The starting design was an antibody Fv directed against a bacterial DUF3303 domain-containing protein.

Target sequence: MKYMIIERYRPGRVKEIYERFDAKGRMMPEGVKYIGSWINTDVTVCYQLMESDSEEKLQEWIRCWSDLVDFEIVPVISSATARGKVFTK

Starting design: VH: DVQLQESGPSLVKPSQTLSLTCSVTGDSSTYRNWSWIRKFPGNRLEYMGYVTYRGFTLYNPSLKSRISITRDTSKNQYYLDLNSVTTEDTATYYCANFNPFYWGQGTLVTVSA VL: DIVLTQSPATLSVTPGNSVSLSCRASQSVKVLLHWYQQKSHESPRLLIKFANTLESGIPSRFSGSGSGTDFTLSINSVETEDFGMYFCQQTKGSNLTFGGGTKLEIK

Structure prediction before any mutation:
Amino acid sequence: MKYMIIERYRPGRVKEIYERFDAKGRMMPEGVKYIGSWINTDVTVCYQLMESDSEEKLQEWIRCWSDLVDFEIVPVISSATARGKVFTK
Amino acid sequence: DVQLQESGPSLVKPSQTLSLTCSVTGDSSTYRNWSWIRKFPGNRLEYMGYVTYRGFTLYNPSLKSRISITRDTSKNQYYLDLNSVTTEDTATYYCANFNPFYWGQGTLVTVSA
Amino acid sequence: DIVLTQSPATLSVTPGNSVSLSCRASQSVKVLLHWYQQKSHESPRLLIKFANTLESGIPSRFSGSGSGTDFTLSINSVETEDFGMYFCQQTKGSNLTFGGGTKLEIK
Repeated sequence: MKYMIIERYRPGRVKEIYERFDAKGRMMPEGVKYIGSWINTDVTVCYQLMESDSEEKLQEWIRCWSDLVDFEIVPVISSATARGKVFTK
Repeated sequence: DVQLQESGPSLVKPSQTLSLTCSVTGDSSTYRNWSWIRKFPGNRLEYMGYVTYRGFTLYNPSLKSRISITRDTSKNQYYLDLNSVTTEDTATYYCANFNPFYWGQGTLVTVSA
Repeated sequence: DIVLTQSPATLSVTPGNSVSLSCRASQSVKVLLHWYQQKSHESPRLLIKFANTLESGIPSRFSGSGSGTDFTLSINSVETEDFGMYFCQQTKGSNLTFGGGTKLEIK
């Protein structure tokens, strides 16, 4: 399943976030796929598209960052899939 | 400042359900996960489980059949129910948040006839 | 479950000396290993997060090292307030297990 992850950086922690990233990478567990990410222009929120069959694996990844970042997990589907659900065939 | 406070009975009889509440103040974020941990006599710590803001739960396999962790986000409260207790469940119970690492004060629950 | 084995179970030290506490994981936890101090009748106090990051407000005589399966908490020049229980915890697995603890006591 695909998830849009909304990462809200805690105030004053942005440098520490990037320092950890430079030192340790994203720390993705096996079974979690990074697809892409976009950051707002103020560098306070990251919108990250990920794929996983397990929220448990997402939580493993979140625990690497949740001292610095608040995470909103939004399950998402493609527009084509959404259209199919709306018209329920 | 985040404050966590456990509340509930300090004495529970065998075969009953142990029910505790964690009340959280000073943290307005709705995107946190909340855990229950217990410390046995003899200083062994046991992770019991967590609930996410989405209502997803993950439980310690050894407790899976007896444990329920629930939440009421409107009250910023998190609940532990442990069914069918025995004297082996006597412990100090903590609520906690990982990460950030906030721990409650802990509450001693004694299971005895 | 990921089992954390702490050694030694008890460590006696004269204040002013340095000590190292060991935590070994049954499988890799990468850097998702944290160290706590717990004194009698208190909640656990986080010392080190993510193997080697000192928590804010913790004295610099505490340090952590290791990754994967072998981790060390070091206390340089132990002070009398440092005596108590020390626990490691991993947060890689689904069950966020603790080690059995090391008691640090005055020699």

All structures and binding effects described here, however plausible, were computed and not measured. Residues are numbered sequentially along each chain, not by an antibody convention, and binder residues are marked heavy or light.

Heavy CDR-H1 and CDR-H2 lay against the target strand at D70–I73 and the helix carrying E55, E56 and Q59, while CDR-H3 reached target R63, S66 and D67. The light chain shared that helix and extended to the basic target residues R20 and K24. Each trial modified the best design so far, termed the template.

In trial 1, modeling suggested that the binder gained affinity upon light N52D. In CDR-L2, the asparagine had only grazed target K24, whereas the aspartate formed a salt bridge with it. Heavy S29 also gained a hydrogen bond to target D70. Adding a complementary charge with little change in size probably explained the gain, and the substitution was carried forward.

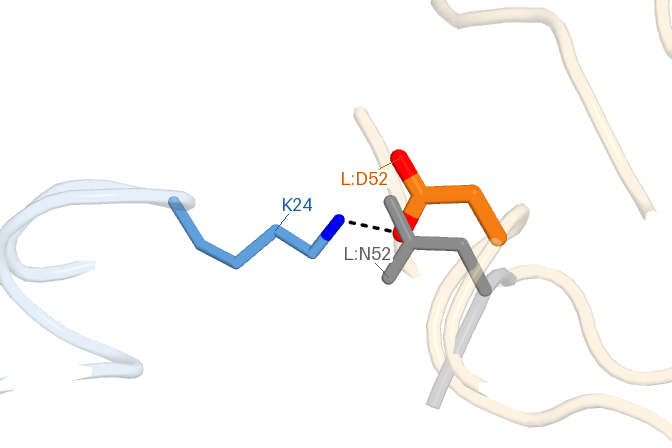
Light N52D is shown beside target K24, with the old side chain gray, the new one orange and the target residue blue. The close-ups each come from a single predicted structure, whose polar contacts are dashed; the discussion ignores those that don't recur across predictions.

Trial 2 combined heavy F56Y with light T53Y, and the variant was predicted to be a weaker binder than the template. Heavy Y56 in CDR-H2 extended its packing from target E55 to E56, and light Y53 lay against target R20 and K24, where threonine had scarcely reached K24. These added contacts did not explain the loss, and neither substitution was kept.

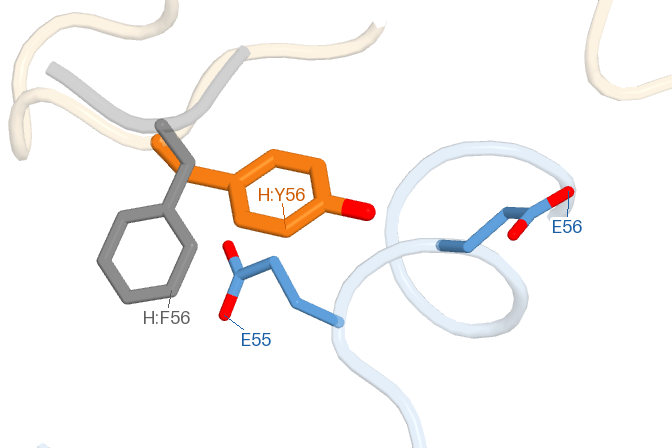
Heavy F56Y is shown with target E55 and E56.

In trial 3, heavy N99S with light T53E was computed to make the Fv bind better. In CDR-H3, the serine preserved the asparagine's hydrogen bonding to target R63, S66 and D67 and added a side-chain bond to S66. Light E53 replaced a marginal contact with salt bridges to target R20 and K24. Another acid suited this basic patch, although the trial did not separate the two effects. Both substitutions entered the template.

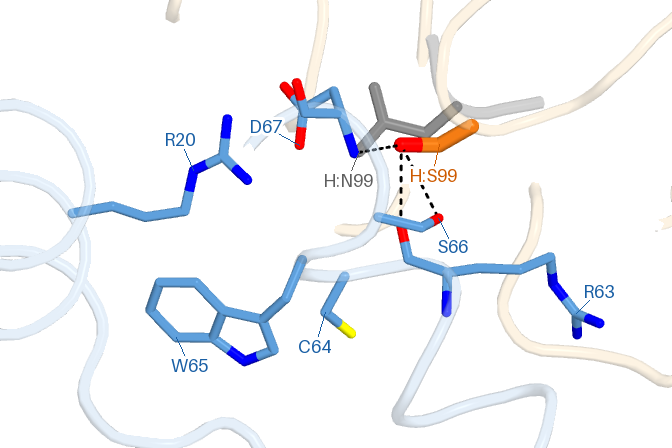
Heavy N99S is shown with target R63, S66, D67 and nearby residues.

Trial 4 gave reason to expect that heavy Y50W with light K92R made binding neither stronger nor weaker. The larger CDR-H2 ring packed against target Q59 and R63, which tyrosine had only brushed. In CDR-L3, the arginine lost the lysine's salt bridge to target E60, but also its proximity to the like-charged target K57. Gains and losses may have cancelled, and the template was retained.

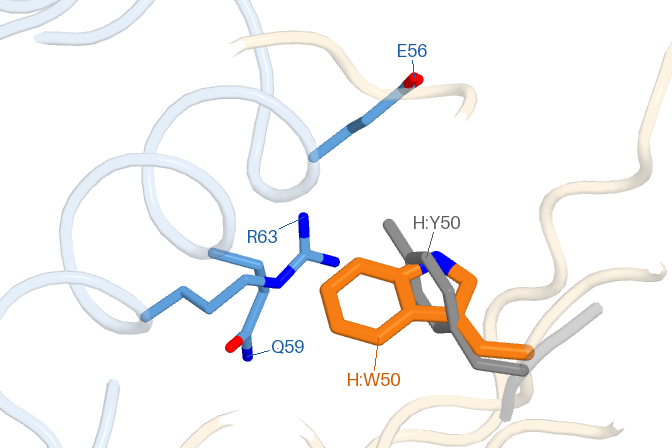
Heavy Y50W is shown with target E56, Q59 and R63.

Light E55D, in trial 5, had no predicted effect on binding. Neither acid made a steady target contact from this CDR-L2 position, so shortening the side chain presumably mattered little. It was not adopted.

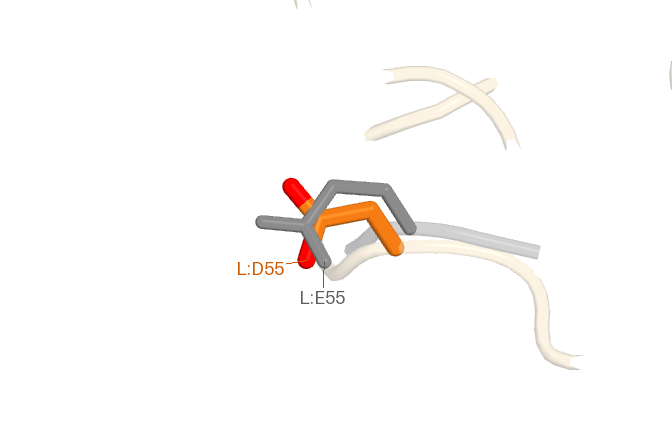
Light E55D is shown with no target residue near enough to be drawn.

In trial 6, modeling suggested that the binder retained its affinity upon light G93A. The glycine backbone in CDR-L3 had hydrogen-bonded to target R63, which alanine hardly contacted. That bond appeared dispensable, and the template was unchanged.

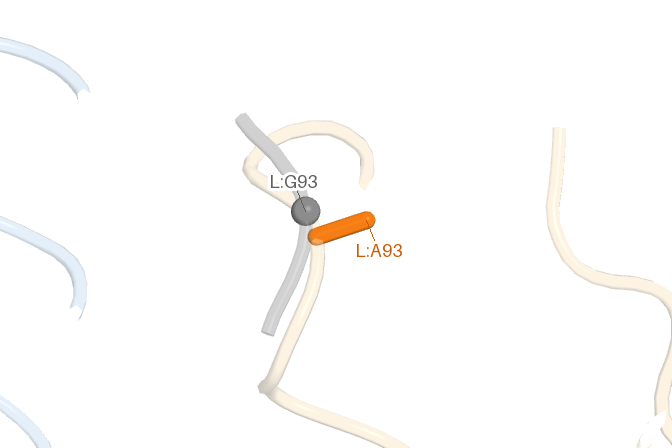
Light G93A is shown without target residues, none being close enough to draw.

Trial 7 paired heavy S99G with light V31F, giving a variant predicted to bind as well as the template. Glycine gave up the serine's bonds to target R63, S66 and D67, while light F31 in CDR-L1 rested on target K24 as valine had. New packing of heavy F98 against target R63 may have compensated. The pair was not kept.

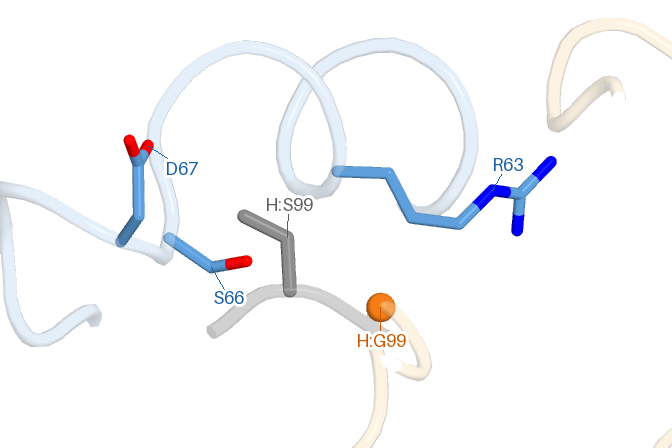
Heavy S99G is shown with target R63, S66 and D67.

With heavy S99F, in trial 8, the Fv was computed to bind no differently. The serine's contacts gave way to a backbone-to-backbone hydrogen bond with target D67, and CDR-H2 gained contacts with target Q59, R63 and I73. Tolerance of both glycine and phenylalanine suggested that this position needed no particular side chain. Serine remained in the template.

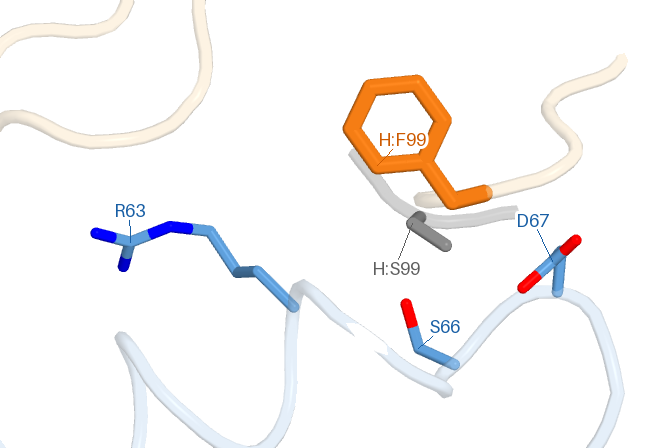
Heavy S99F is shown with target R63, S66 and D67.

Trial 9 gave reason to expect that light E53R made binding much weaker. The glutamate had paired with target R20 and K24, whereas the arginine variant could not be placed reliably on the target. Repulsion from the basic patch was the likely cause, and the substitution was discarded.

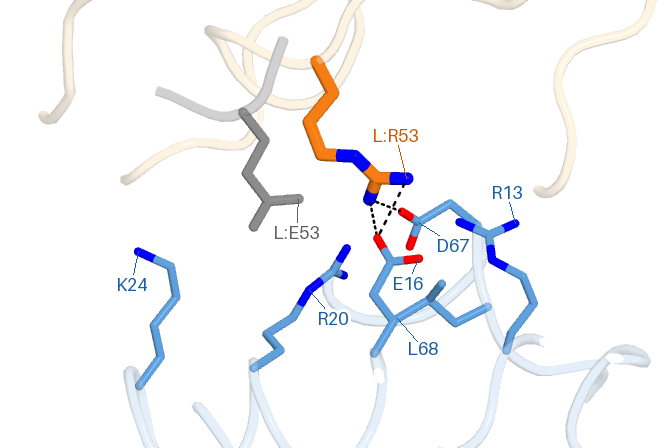
Light E53R is shown with target residues including R13, R20 and K24.

Heavy Y31R, in trial 10, was neutral for predicted binding. The CDR-H1 tyrosine had packed against target F71 and E72. Arginine formed salt bridges with target D70 and E72, but it approached target R8, and heavy R32 lost its own bridge to D70. Charge pairing thus seemed to be redistributed without net benefit, and the template stood.

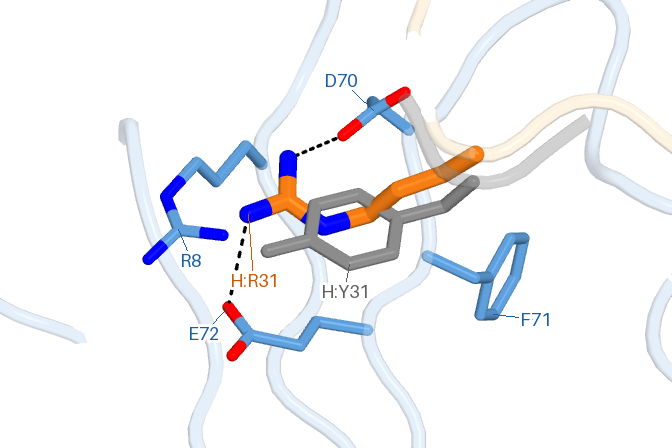
Heavy Y31R is shown with target R8, D70, F71 and E72.

In trial 11, modeling indicated that affinity was preserved upon light L96Q. The CDR-L3 leucine had packed against target R63, which glutamine only skimmed. Light K49 gained a salt bridge to target E16, possibly offsetting this loss. Leucine was retained.

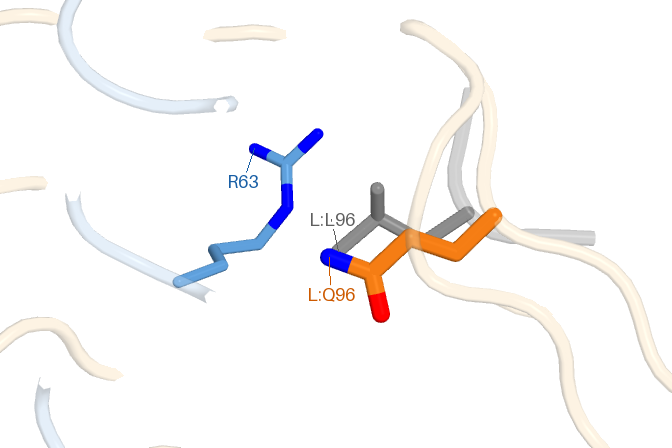
Light L96Q is shown with target R63.

Trial 12 combined heavy S29D with light F50K, and the variant was predicted to be a far weaker binder than the template. No dependable bound arrangement emerged. Heavy S29 had lain at the fringe of target D70, and light F50 had packed against target R20, R63 and C64. Each substitution could have brought like charges together, and the lysine also removed an aromatic surface. Their effects could not be separated, and both were dropped.

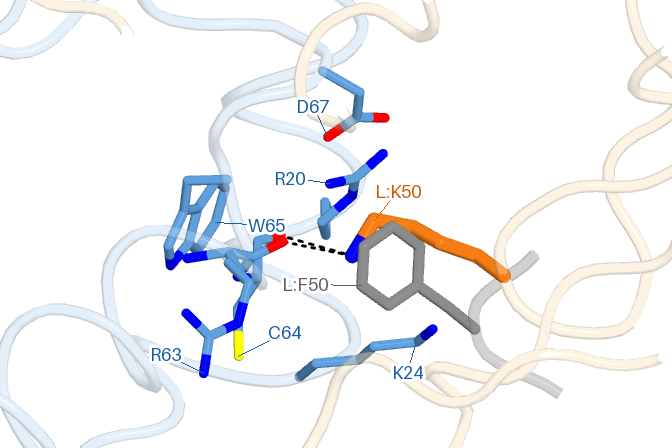
Light F50K is shown with target residues including R20, K24, R63 and C64.

In trial 13, heavy P100H with light S94N made no computed difference to binding. The CDR-H3 proline had rested on target S66 and D67, whereas histidine packed against and hydrogen-bonded to target R10. Light N94 reproduced the serine's contacts with target E56. One set of CDR-H3 contacts had apparently replaced another, and the template was kept.

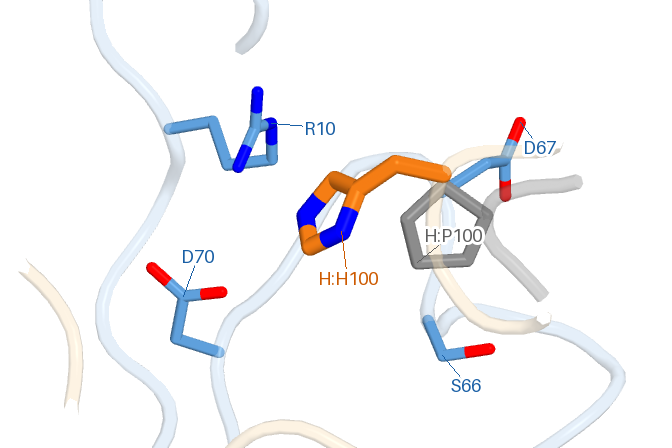
Heavy P100H is shown with target R10, S66, D67 and D70.

Trial 14 gave reason to expect that light E53Q with light K92H made binding much weaker. Glutamine kept only a hydrogen bond to target R20 in place of the salt bridges to R20 and K24. Histidine likewise exchanged a salt bridge to target E60 for hydrogen bonding and packing. Because losing the E60 bridge had been tolerated in trial 4, the missing charge at light 53 was the likelier cause, though it was not isolated. Neither substitution was kept.

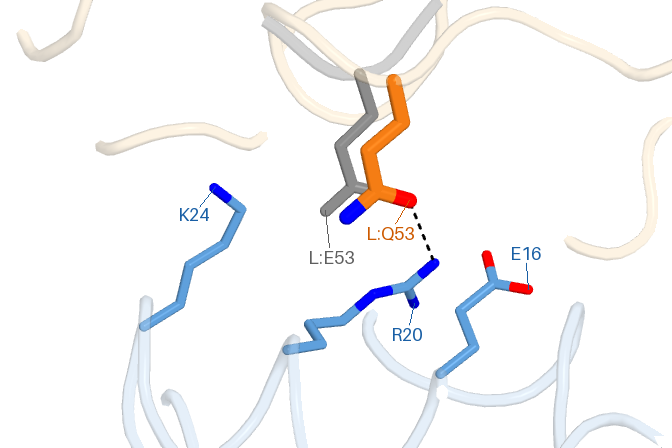
Light E53Q is shown with target E16, R20 and K24.

Heavy P100F, in trial 15, was favorable for predicted binding. The phenylalanine gave up the proline's packing on target S66 and D67 and made only glancing contact with target R63. Nearby, heavy S99 lost bonds to target R63 and S66, heavy F98 gained a backbone hydrogen bond to R63, and heavy F98 and Y50 packed against target Q59. The benefit therefore seemed indirect, arising from a resettled CDR-H3. Removing proline was probably not sufficient, since the histidine variant had shown no gain. This design became the template.

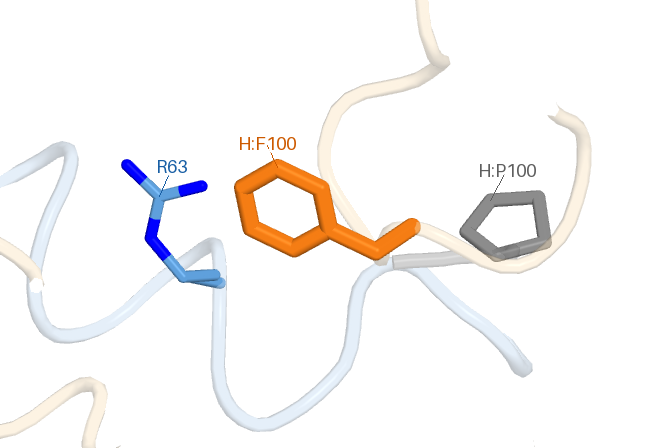
Heavy P100F is shown with target R63, the old binder being laid onto the new pose.

In trial 16, modeling suggested that the binder lost affinity upon heavy N33Y. The CDR-H1 asparagine had hydrogen-bonded to target Q59, whereas tyrosine made only slight contact with target Q59, I62, F71 and I73. Heavy Y31 shifted from target E72 to R10, and heavy Y50 lost its packing on Q59. The ring was probably too bulky for this site, and it was not adopted.

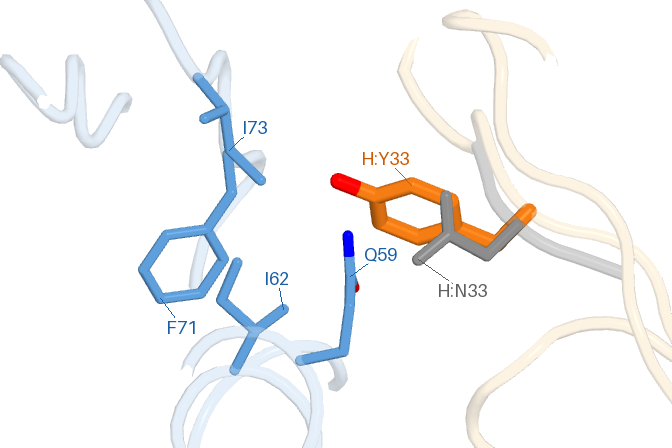
Heavy N33Y is shown with target Q59, I62, F71 and I73.

The best design was that of trial 15, carrying heavy N99S and P100F with light N52D and T53E. It was predicted to bind far better than the starting design, and its interface was modeled with confidence.

Final design: VH: DVQLQESGPSLVKPSQTLSLTCSVTGDSSTYRNWSWIRKFPGNRLEYMGYVTYRGFTLYNPSLKSRISITRDTSKNQYYLDLNSVTTEDTATYYCANFSFFYWGQGTLVTVSA VL: DIVLTQSPATLSVTPGNSVSLSCRASQSVKVLLHWYQQKSHESPRLLIKFADELESGIPSRFSGSGSGTDFTLSINSVETEDFGMYFCQQTKGSNLTFGGGTKLEIK

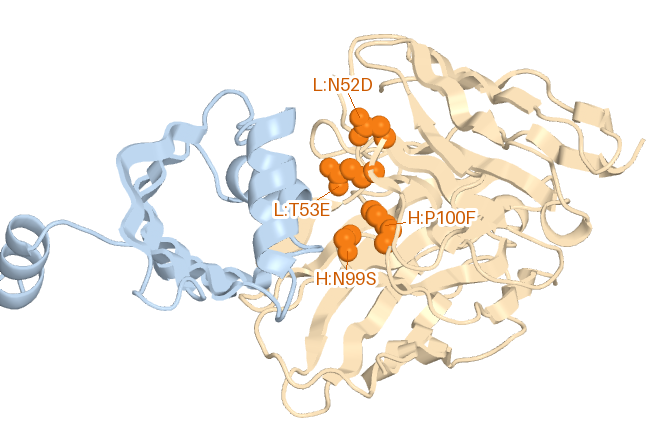
The whole final complex is shown with the target pale blue, the binder pale orange and the side chains that differ from the start as orange spheres.

Overall, the predictions favored acidic side chains at light 52 and 53, facing target K24 and R20, alongside the aromatic light F50. They also favored phenylalanine at heavy 100, with heavy F98 lying on target Q59, I62 and R63, and the small polar heavy N33 bonding to Q59. Salt bridges from heavy R32 and R54 to target D70 and E55, respectively, were present in the best design but were not probed directly. Heavy 31 and 99 and light 55, 93 and 96 tolerated the substitutions tried. The predictions argued against a positive charge at light 53 and a bulky ring at heavy 33. On the less direct evidence of paired substitutions, they also disfavored a neutral residue at light 53 and lysine at light 50.